Designing a minibinder against a histidine kinase

The target is a histidine kinase from the Rhizobium/Agrobacterium group.

Target sequence, possibly a single domain: MSLVNRALGTSEFSFTEEPGIFTWDLATDKVYADSALANLFGLDPEETLTGLPVIRYLDRIHPDDKPSVAKAISESVITGNPYRCDYRVFDRSGQIVAVAALGRCFRDEAGNPSQYAGIVFPTNDPVQKDELSAHCNAALKIARSSGLLTTADALEAIVKELAKPMPSDVAQVH

Starting binder sequence: MSAFEEEAEDIEEGDGIFTADDWVEAFLEFLKELRKAGLNGDEEYKQKIFIKVLKKKLKKKKKKQ

Here is the predicted structure of the unmutated complex.
Amino acid sequence: MSLVNRALGTSEFSFTEEPGIFTWDLATDKVYADSALANLFGLDPEETLTGLPVIRYLDRIHPDDKPSVAKAISESVITGNPYRCDYRVFDRSGQIVAVAALGRCFRDEAGNPSQYAGIVFPTNDPVQKDELSAHCNAALKIARSSGLLTTADALEAIVKELAKPMPSDVAQVH
Amino acid sequence: MSAFEEEAEDIEEGDGIFTADDWVEAFLEFLKELRKAGLNGDEEYKQKIFIKVLKKKLKKKKKKQ
């Protein structure tokens, strides 16, 4: 059992995903991002930590999603309003990963836009979730027919957890 | 009712003409112009910069046709 599981007070819980976090200095055009965000965008974590121009991130976005992202960020800079935008990125292996981004533009003491900050996290792939659920249900059927009652109870709990909608499972078409 | 209401015609025209890269370029040019203006925080001023960038880019795309 990892130290992380113990600190969170659960012996069977593990974190498999973390949101990526960034700040963007508008005056210098430097985006500073943690390794989670670098991995989501298929960028070098050392470069994202020291700062990259925003175009390096935009180039990782699926072309069909670029117009809506460009408009959403522009509007947020103009108005100061927070935004949420769902889009697809290419990860380091070239695979398409659906993500959700939440962000806003922050102002300095003079009221001028200075930094843009936000989080980006992957949304679940419904096909992978369905496939995992199917395997767990098949194993549950075997466990029940074999009299493995403790195993069946555990598998049933997992199947119920997989069936719950996640906040991002409700699609918002853009 | 947003900052974009006044430029709705320019945005709609851009959606008919601009590629994905054109939208990214328009965004980057908007930020460049905003930086030249000292990152002015006035919303109406920033809207005018964005409209100016869109109109300039639309003009260039039409000339290439």

All structures and outcomes here come from computation, and none was measured in an experiment.

With the starting binder as the baseline, what does the replacement Lys59→Glu in its third helix do?

Prediction: The design ranks about the same, and the baseline is kept. Neither side chain makes a lasting contact with the target, which probably explains why reversing the charge matters so little.

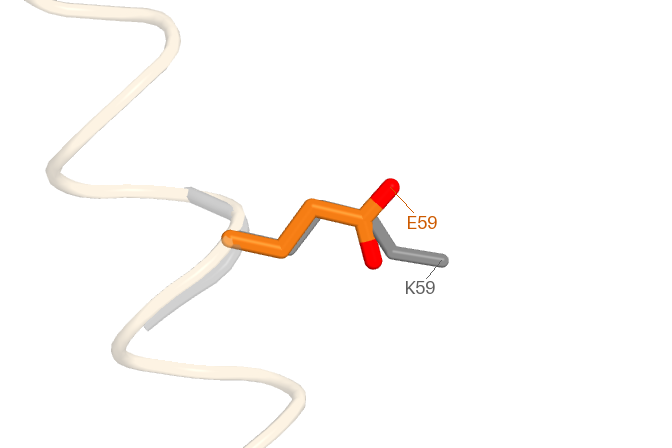
Lys59→Glu, with no target residue near enough to draw; close-ups show the old side chain in gray, the new one in orange and any target residues in blue. Dashes in these pictures mark polar contacts in a single prediction; the description keeps to bonds found in a majority of the models.

How does the binder fare with Ala3→His + Asp15→Phe, both in its first helix?

Prediction: It ranks far worse. In the baseline, Ala3 touches target Ile78 and Asp15 forms a salt bridge with target Lys71, whereas the new design cannot be placed reliably on the target. Phenylalanine has no charge to pair with lysine, a plausible cause, although the histidine may also contribute.

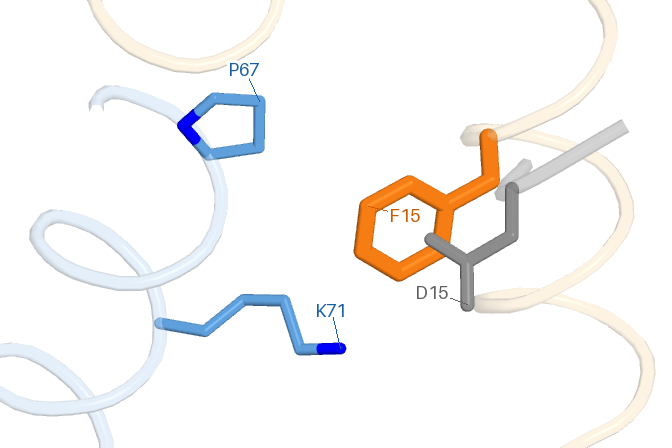
Asp15→Phe, with target Pro67 and Lys71.

What follows from Arg35→Phe + Leu39→Glu, in the binder's second helix and the loop after it?

Prediction: The pair ranks far worse. Arg35 donates a hydrogen bond to the backbone of target Leu26, and Leu39 rests against target Leu26 and Ala27. No dependable binding arrangement emerges after the change. Phenylalanine cannot supply that bond, and glutamate brings charge to a nonpolar contact, so either could be responsible.

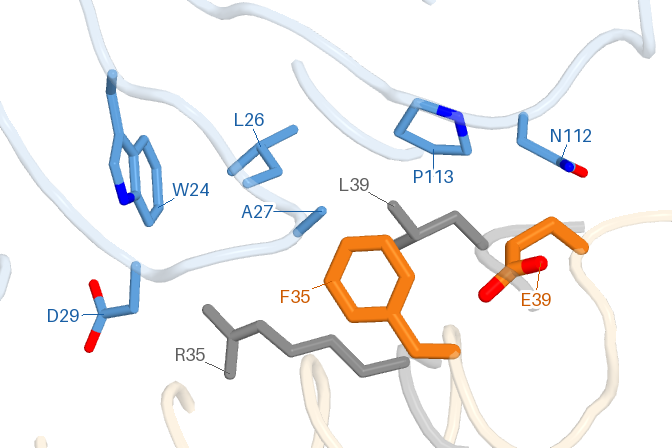
Arg35→Phe + Leu39→Glu, with target Trp24, Leu26, Ala27 and Asp29.

What is the effect of Ile11→Asp in the binder's first helix?

Prediction: This design ranks far worse. Ile11 only grazes target Lys71, yet with aspartate the binder's position becomes uncertain. So light a contact does not explain the result. Aspartate may destabilize the binder itself, since it is a poor helix former and joins an already acidic stretch.

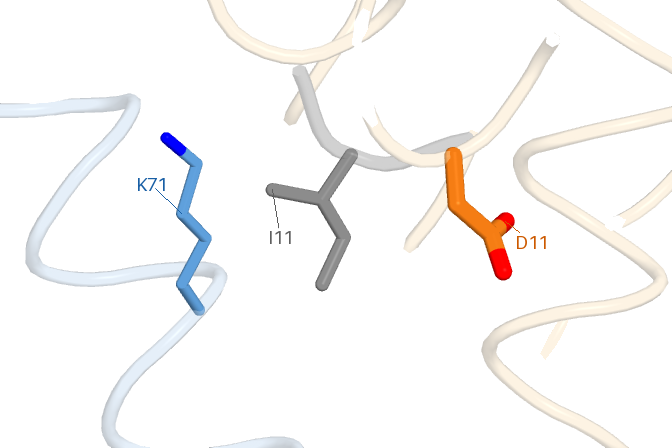
Ile11→Asp overlaid on the baseline pose, with target Lys71.

Where does Trp23→Met + Glu43→Trp, in the second and third helices, leave the binder?

Prediction: It ranks far worse than the baseline. Binder Trp23 lies against target Pro67 and Lys71, and Glu43 against target Ile78 and Thr79. The new design has no trustworthy docking position. Losing a broad ring at one site or crowding one into the other could be the cause, and the two effects cannot be separated.

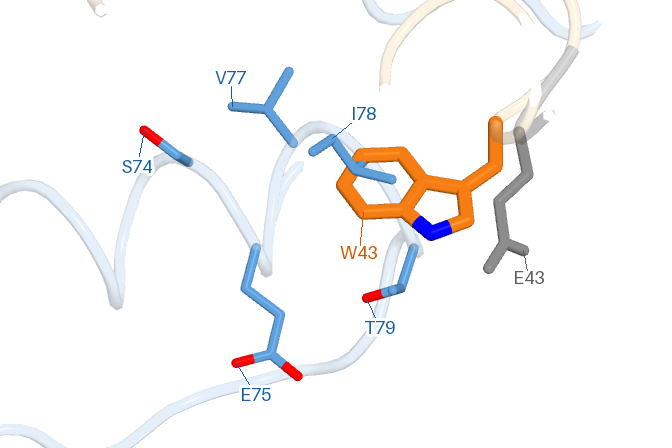
Glu43→Trp overlaid on the baseline pose, with target Val77, Ile78 and Thr79.

Does Ala3→Ile, near the start of the binder's first helix, alter the ranking?

Prediction: The ranking hardly moves, and alanine stays. Ala3 touches target Ile78, while the larger isoleucine finds no consistent partner. That small contact therefore seems dispensable.

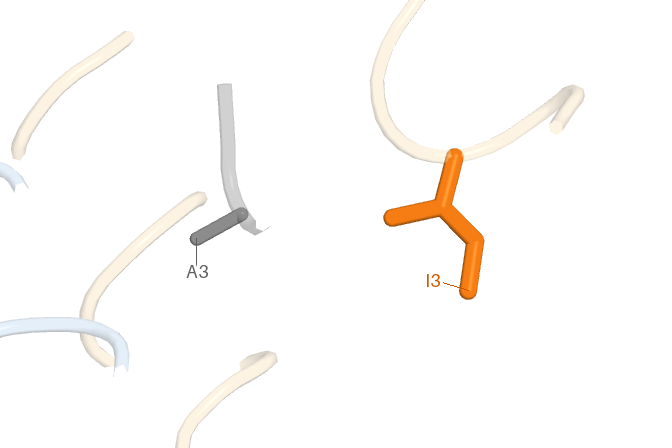
Ala3→Ile, with the baseline binder overlaid on the new pose and no target residue near enough to draw.

What happens with Leu28→Val + Phe30→Tyr in the binder's second helix?

Prediction: Together they rank far worse. Leu28 meets target Ile55, and Phe30 covers target Ser74, Val77 and Ile78, but the altered binder has no reliable placement. Valine shortens the reach and suits a helix less well, while tyrosine adds a hydroxyl beside a largely nonpolar patch. Either might spoil the fit.

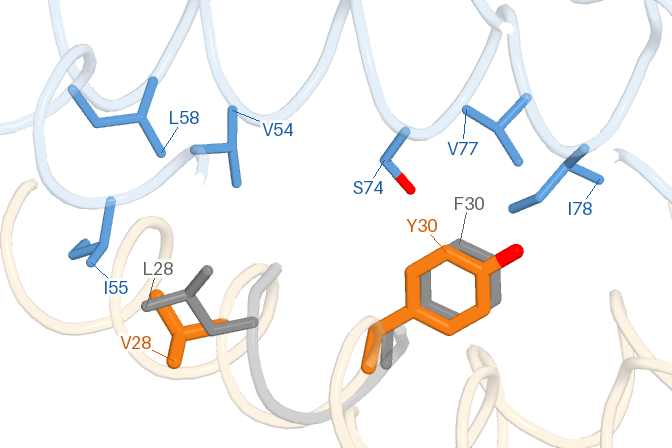
Leu28→Val + Phe30→Tyr, with target Ile55, Ser74, Val77 and Ile78.

How does Phe27→Ile, in the same binder helix, compare with the baseline?

Prediction: It ranks far worse. The Phe27 ring nestles among target Trp24, Leu58, Ala70, Ile73 and Ser74, and with isoleucine no convincing complex is modelled. Both side chains are hydrophobic, so this pocket appears to need the size and flat shape of the ring as well.

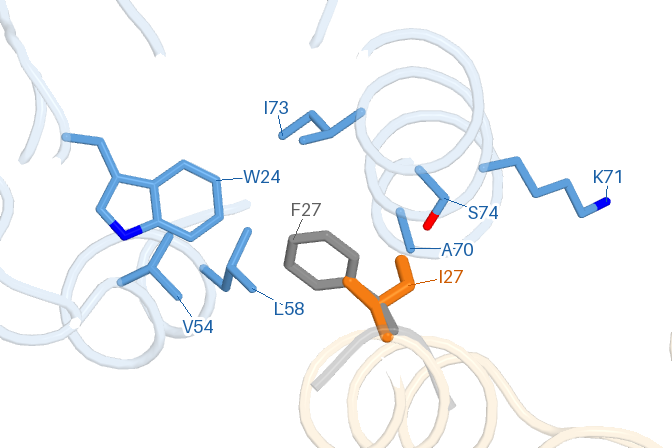
Phe27→Ile overlaid on the baseline pose, with target Trp24, Leu58, Ala70, Ile73 and Ser74.

What does Asp15→Glu do in the binder's first helix?

Prediction: The design ranks far worse. Asp15 pairs with target Lys71, and although glutamate keeps the negative charge, the binder no longer settles into a clear position. Charge alone is evidently insufficient. The extra methylene group may upset the geometry of the salt bridge or the local shape of the binder.

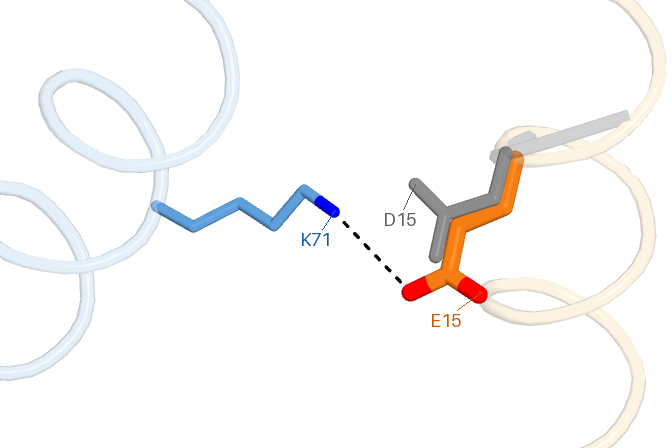
Asp15→Glu, with target Lys71.

What comes of Leu31→Met in the binder's second helix?

Prediction: This design ranks better and becomes the baseline. Leu31 contacts target Trp24, while Met31 keeps that contact and also reaches target Val77. The longer, flexible side chain probably fits the space between these hydrophobic residues more fully. The gain comes despite binder Lys46 losing its hydrogen bond to the backbone of target Ile78.

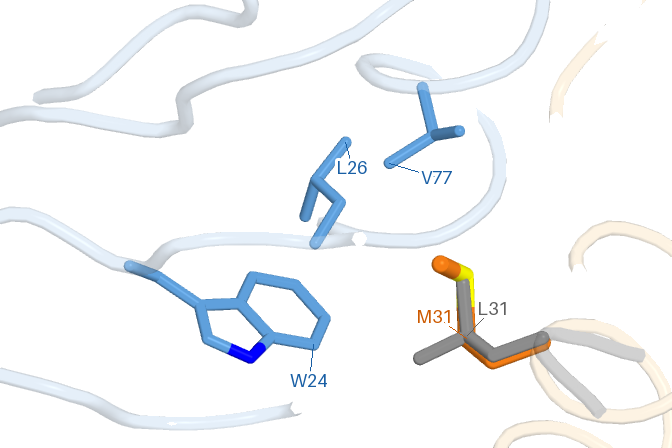
Leu31→Met, with target Trp24, Leu26 and Val77.

With Met31 carried forward, how does Glu43→Lys in the binder's third helix fare?

Prediction: It ranks worse, so glutamate stays. Glu43 rests against target Ile78 and Thr79, whereas lysine only brushes them. Looser packing may account for the drop, and a positive charge may also be unwelcome in the neighborhood of target Arg107.

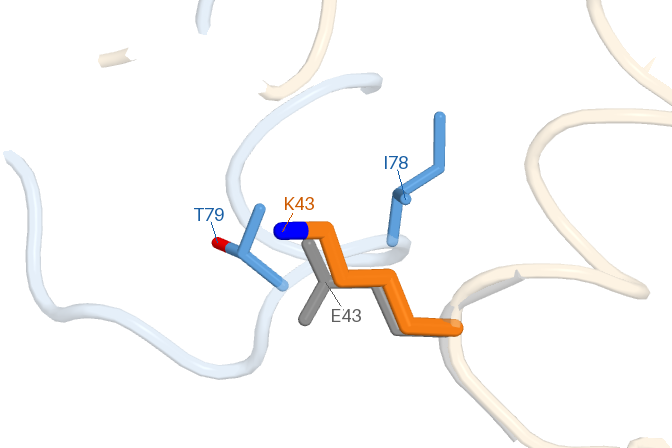
Glu43→Lys, with target Ile78 and Thr79.

How does the binder respond to Ala3→Trp + Phe30→Asp, in its first and second helices?

Prediction: The result ranks far worse. Ala3 touches target Ile78, and Phe30 lies over target Ser74, Val77 and Ile78; the new contacts are too uncertain to describe. Burying a charged aspartate against valine and isoleucine would be costly, which makes it a likely cause, but the tryptophan is not tested separately.

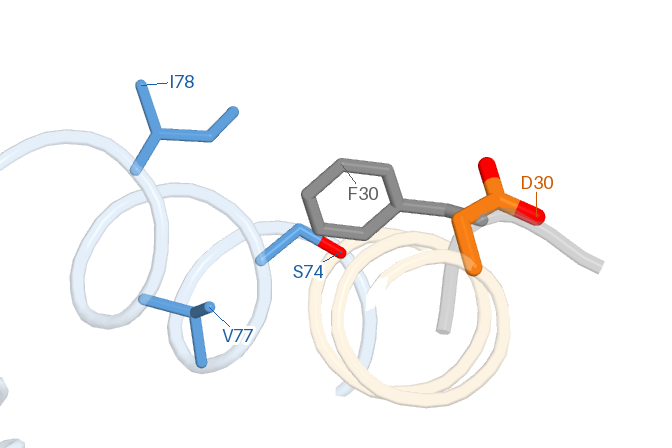
Phe30→Asp overlaid on the baseline pose, with target Ser74, Val77 and Ile78.

What about Asp15→Glu + Phe30→Gln, in those same binder helices?

Prediction: This pair also ranks far worse. The baseline links Asp15 to target Lys71 and sets Phe30 against target Ser74, Val77 and Ile78, while the new design lacks a well-defined position. Asp15→Glu alone causes a large drop in the starting binder, so this result says little about glutamine, even though a polar amide seems a poor substitute for the ring.

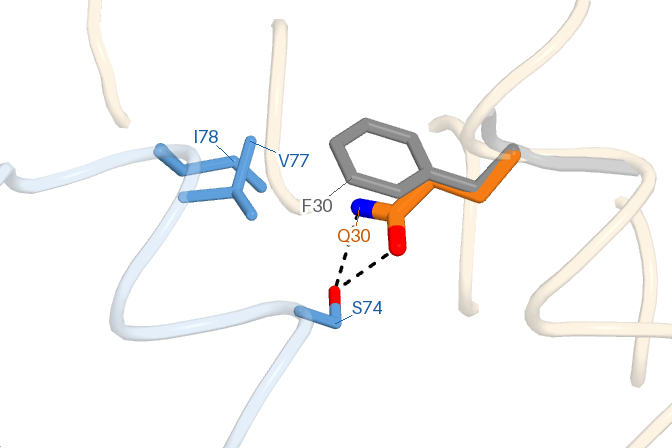
Phe30→Gln, with target Ser74, Val77 and Ile78.

Where does Lys46→Met + Phe50→Arg, in the binder's third helix, rank?

Prediction: It ranks better, and both replacements join Met31 in the baseline. Met46 keeps the lysine's contacts with target Ile78 and Pro113 while removing a positive charge close to target Arg107. Arg50 lies along target Ser74 and Ile78, as phenylalanine does.

Elsewhere, the backbone of binder Gly41 gains a hydrogen bond to target Arg107 and recovers one to target Asn112 seen in the starting design. Binder Met31 now also touches target Leu26, while binder Phe30 loses contact with target Val77. Relief of charge repulsion may let the binder's loop settle closer, but neither replacement can be credited alone.

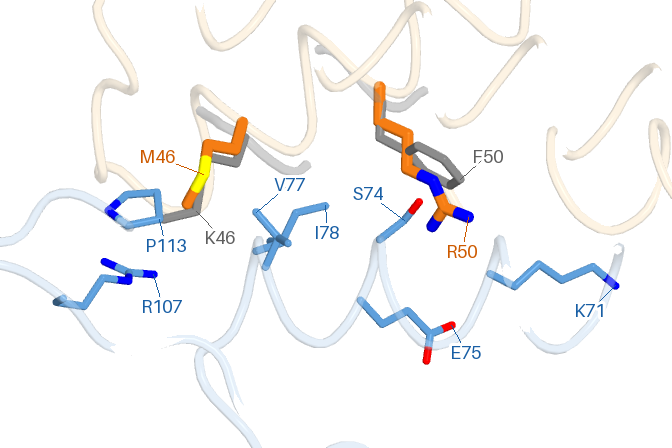
Lys46→Met + Phe50→Arg, with target Ser74, Ile78, Arg107 and Pro113.

What is the outcome of Phe4→Tyr in the binder's first helix?

Prediction: The design ranks about level with the baseline and is not adopted. Phe4 contacts the target in the starting design, but in the current setting neither it nor tyrosine does so consistently. The added hydroxyl presumably has little to gain or disturb.

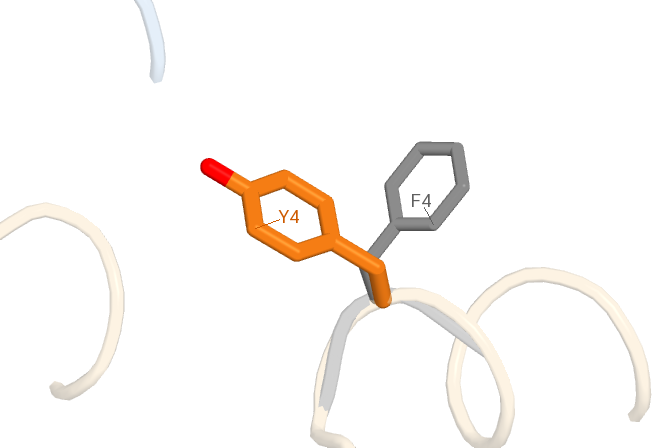
Phe4→Tyr, with no target residue near enough to draw.

How does Arg35→Asn + Arg50→Asp, in the binder's second and third helices, turn out?

Prediction: It ranks far worse. In this baseline, Arg35 hydrogen bonds to the backbone of target Leu26 and also lies against target Asp29 in a salt bridge, while Arg50 contacts target Ser74 and Ile78. The altered binder cannot be placed with confidence. Both new side chains are short and lack positive charge, so lost reach or lost charge pairing could be at work.

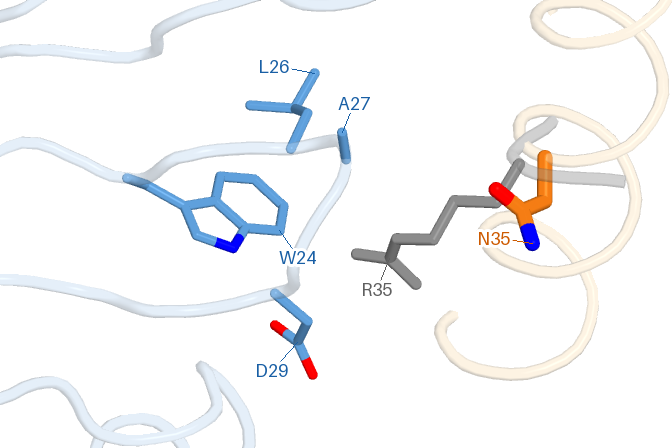
Arg35→Asn overlaid on the baseline pose, with target Trp24, Leu26, Ala27 and Asp29.

What does Ala3→Glu + Glu43→Ile, in the first and third helices, do for the binder?

Prediction: The ranking is essentially unchanged, and the baseline stands. Binder position 3 has no persistent target contact with either side chain. Ile43 keeps the glutamate's contact with target Ile78 but not the one with Thr79, which suggests that position 43 can do without a negative charge if it still meets Ile78.

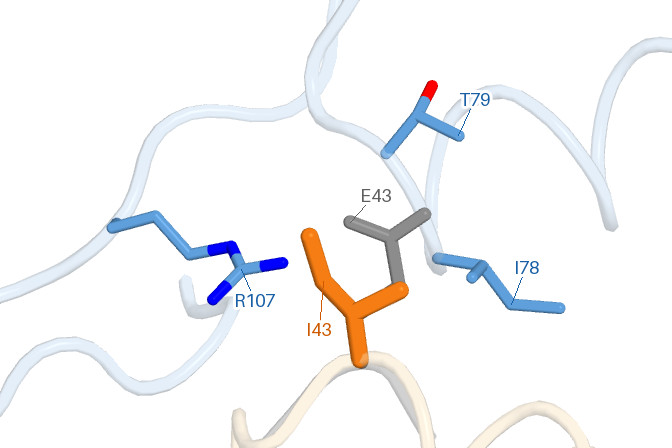
Glu43→Ile, with target Ile78, Thr79 and Arg107.

What follows from Gly16→Val, near the end of the binder's first helix?

Prediction: The design ranks far worse. Neither residue holds a contact with the target, but the surroundings shift. Binder Ile11 loses its contact with target Lys71, binder Asp15 loses its salt bridge to that lysine, and binder Ala20 parts from target Pro67. Binder Phe4 meets Lys71 instead. Glycine allows tight spacing and backbone angles that valine resists, so the replacement probably distorts this end of the helix.

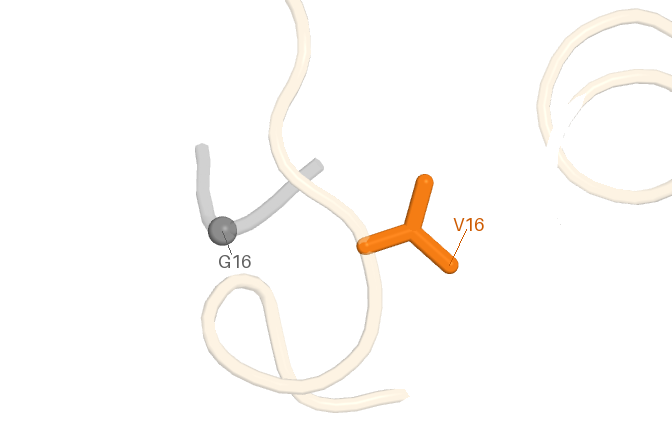
Gly16→Val, with the baseline binder overlaid on the new pose and no target residue near enough to draw.

How does Arg35→Glu in the binder's second helix rank?

Prediction: It ranks far worse. Arg35 engages both the backbone of target Leu26 and the carboxylate of target Asp29, and with glutamate no reliable arrangement is found. Glutamate cannot donate the hydrogen bond and would be expected to repel Asp29. The loss of arginine's interactions also fits the large drops in the paired designs carrying phenylalanine or asparagine here.

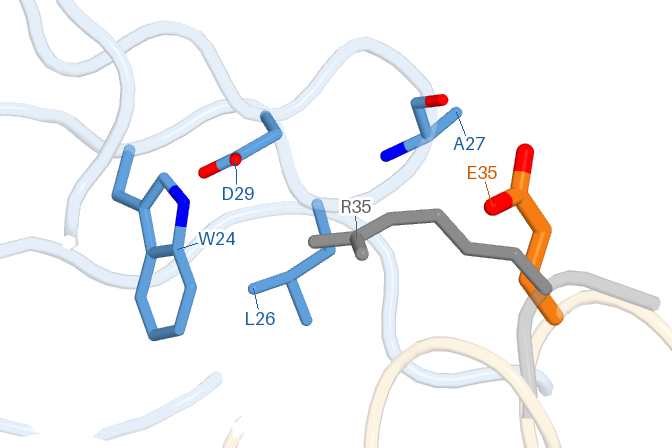
Arg35→Glu, with target Trp24, Leu26, Ala27 and Asp29.

The best design overall carries Leu31→Met + Lys46→Met + Phe50→Arg. It ranks far better than the starting binder, and its interface is predicted with confidence.

Final binder sequence: MSAFEEEAEDIEEGDGIFTADDWVEAFLEFMKELRKAGLNGDEEYMQKIRIKVLKKKLKKKKKKQ

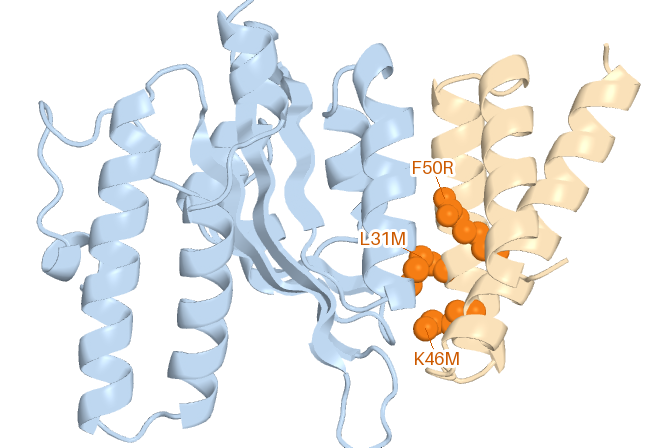
The whole final complex, with the target in pale blue, the binder in pale orange and the side chains from Leu31→Met + Lys46→Met + Phe50→Arg as orange spheres.

Against this target, the predictions favor a closely fitted hydrophobic face on the binder's second helix. That means an aromatic ring at position 27, in the pocket lined by target Trp24, Leu58, Ala70 and Ile73, and a flexible methionine at 31, reaching target Trp24, Leu26 and Val77. Binder Trp23, Leu28, Phe30 and the loop residue Leu39 also seem worth keeping, though they are tested only in paired replacements.

Around that face, the predictions favor specific polar partners: binder Asp15 for target Lys71, and binder Arg35 for target Asp29 and the Leu26 backbone. In the binder's third helix, Met46 and Arg50 are favored as a pair, placing an uncharged side chain near target Arg107 and two long ones against target Ile78. Binder position 43 appears to accept glutamate or isoleucine.

The binder replacements to avoid, by these predictions, are isoleucine at 27, glutamate at 15 or 35, and lysine at 43. Aspartate at 11 and valine at 16 are also strongly disfavored, which suggests that residues with little or no target contact can still hold the interface in shape.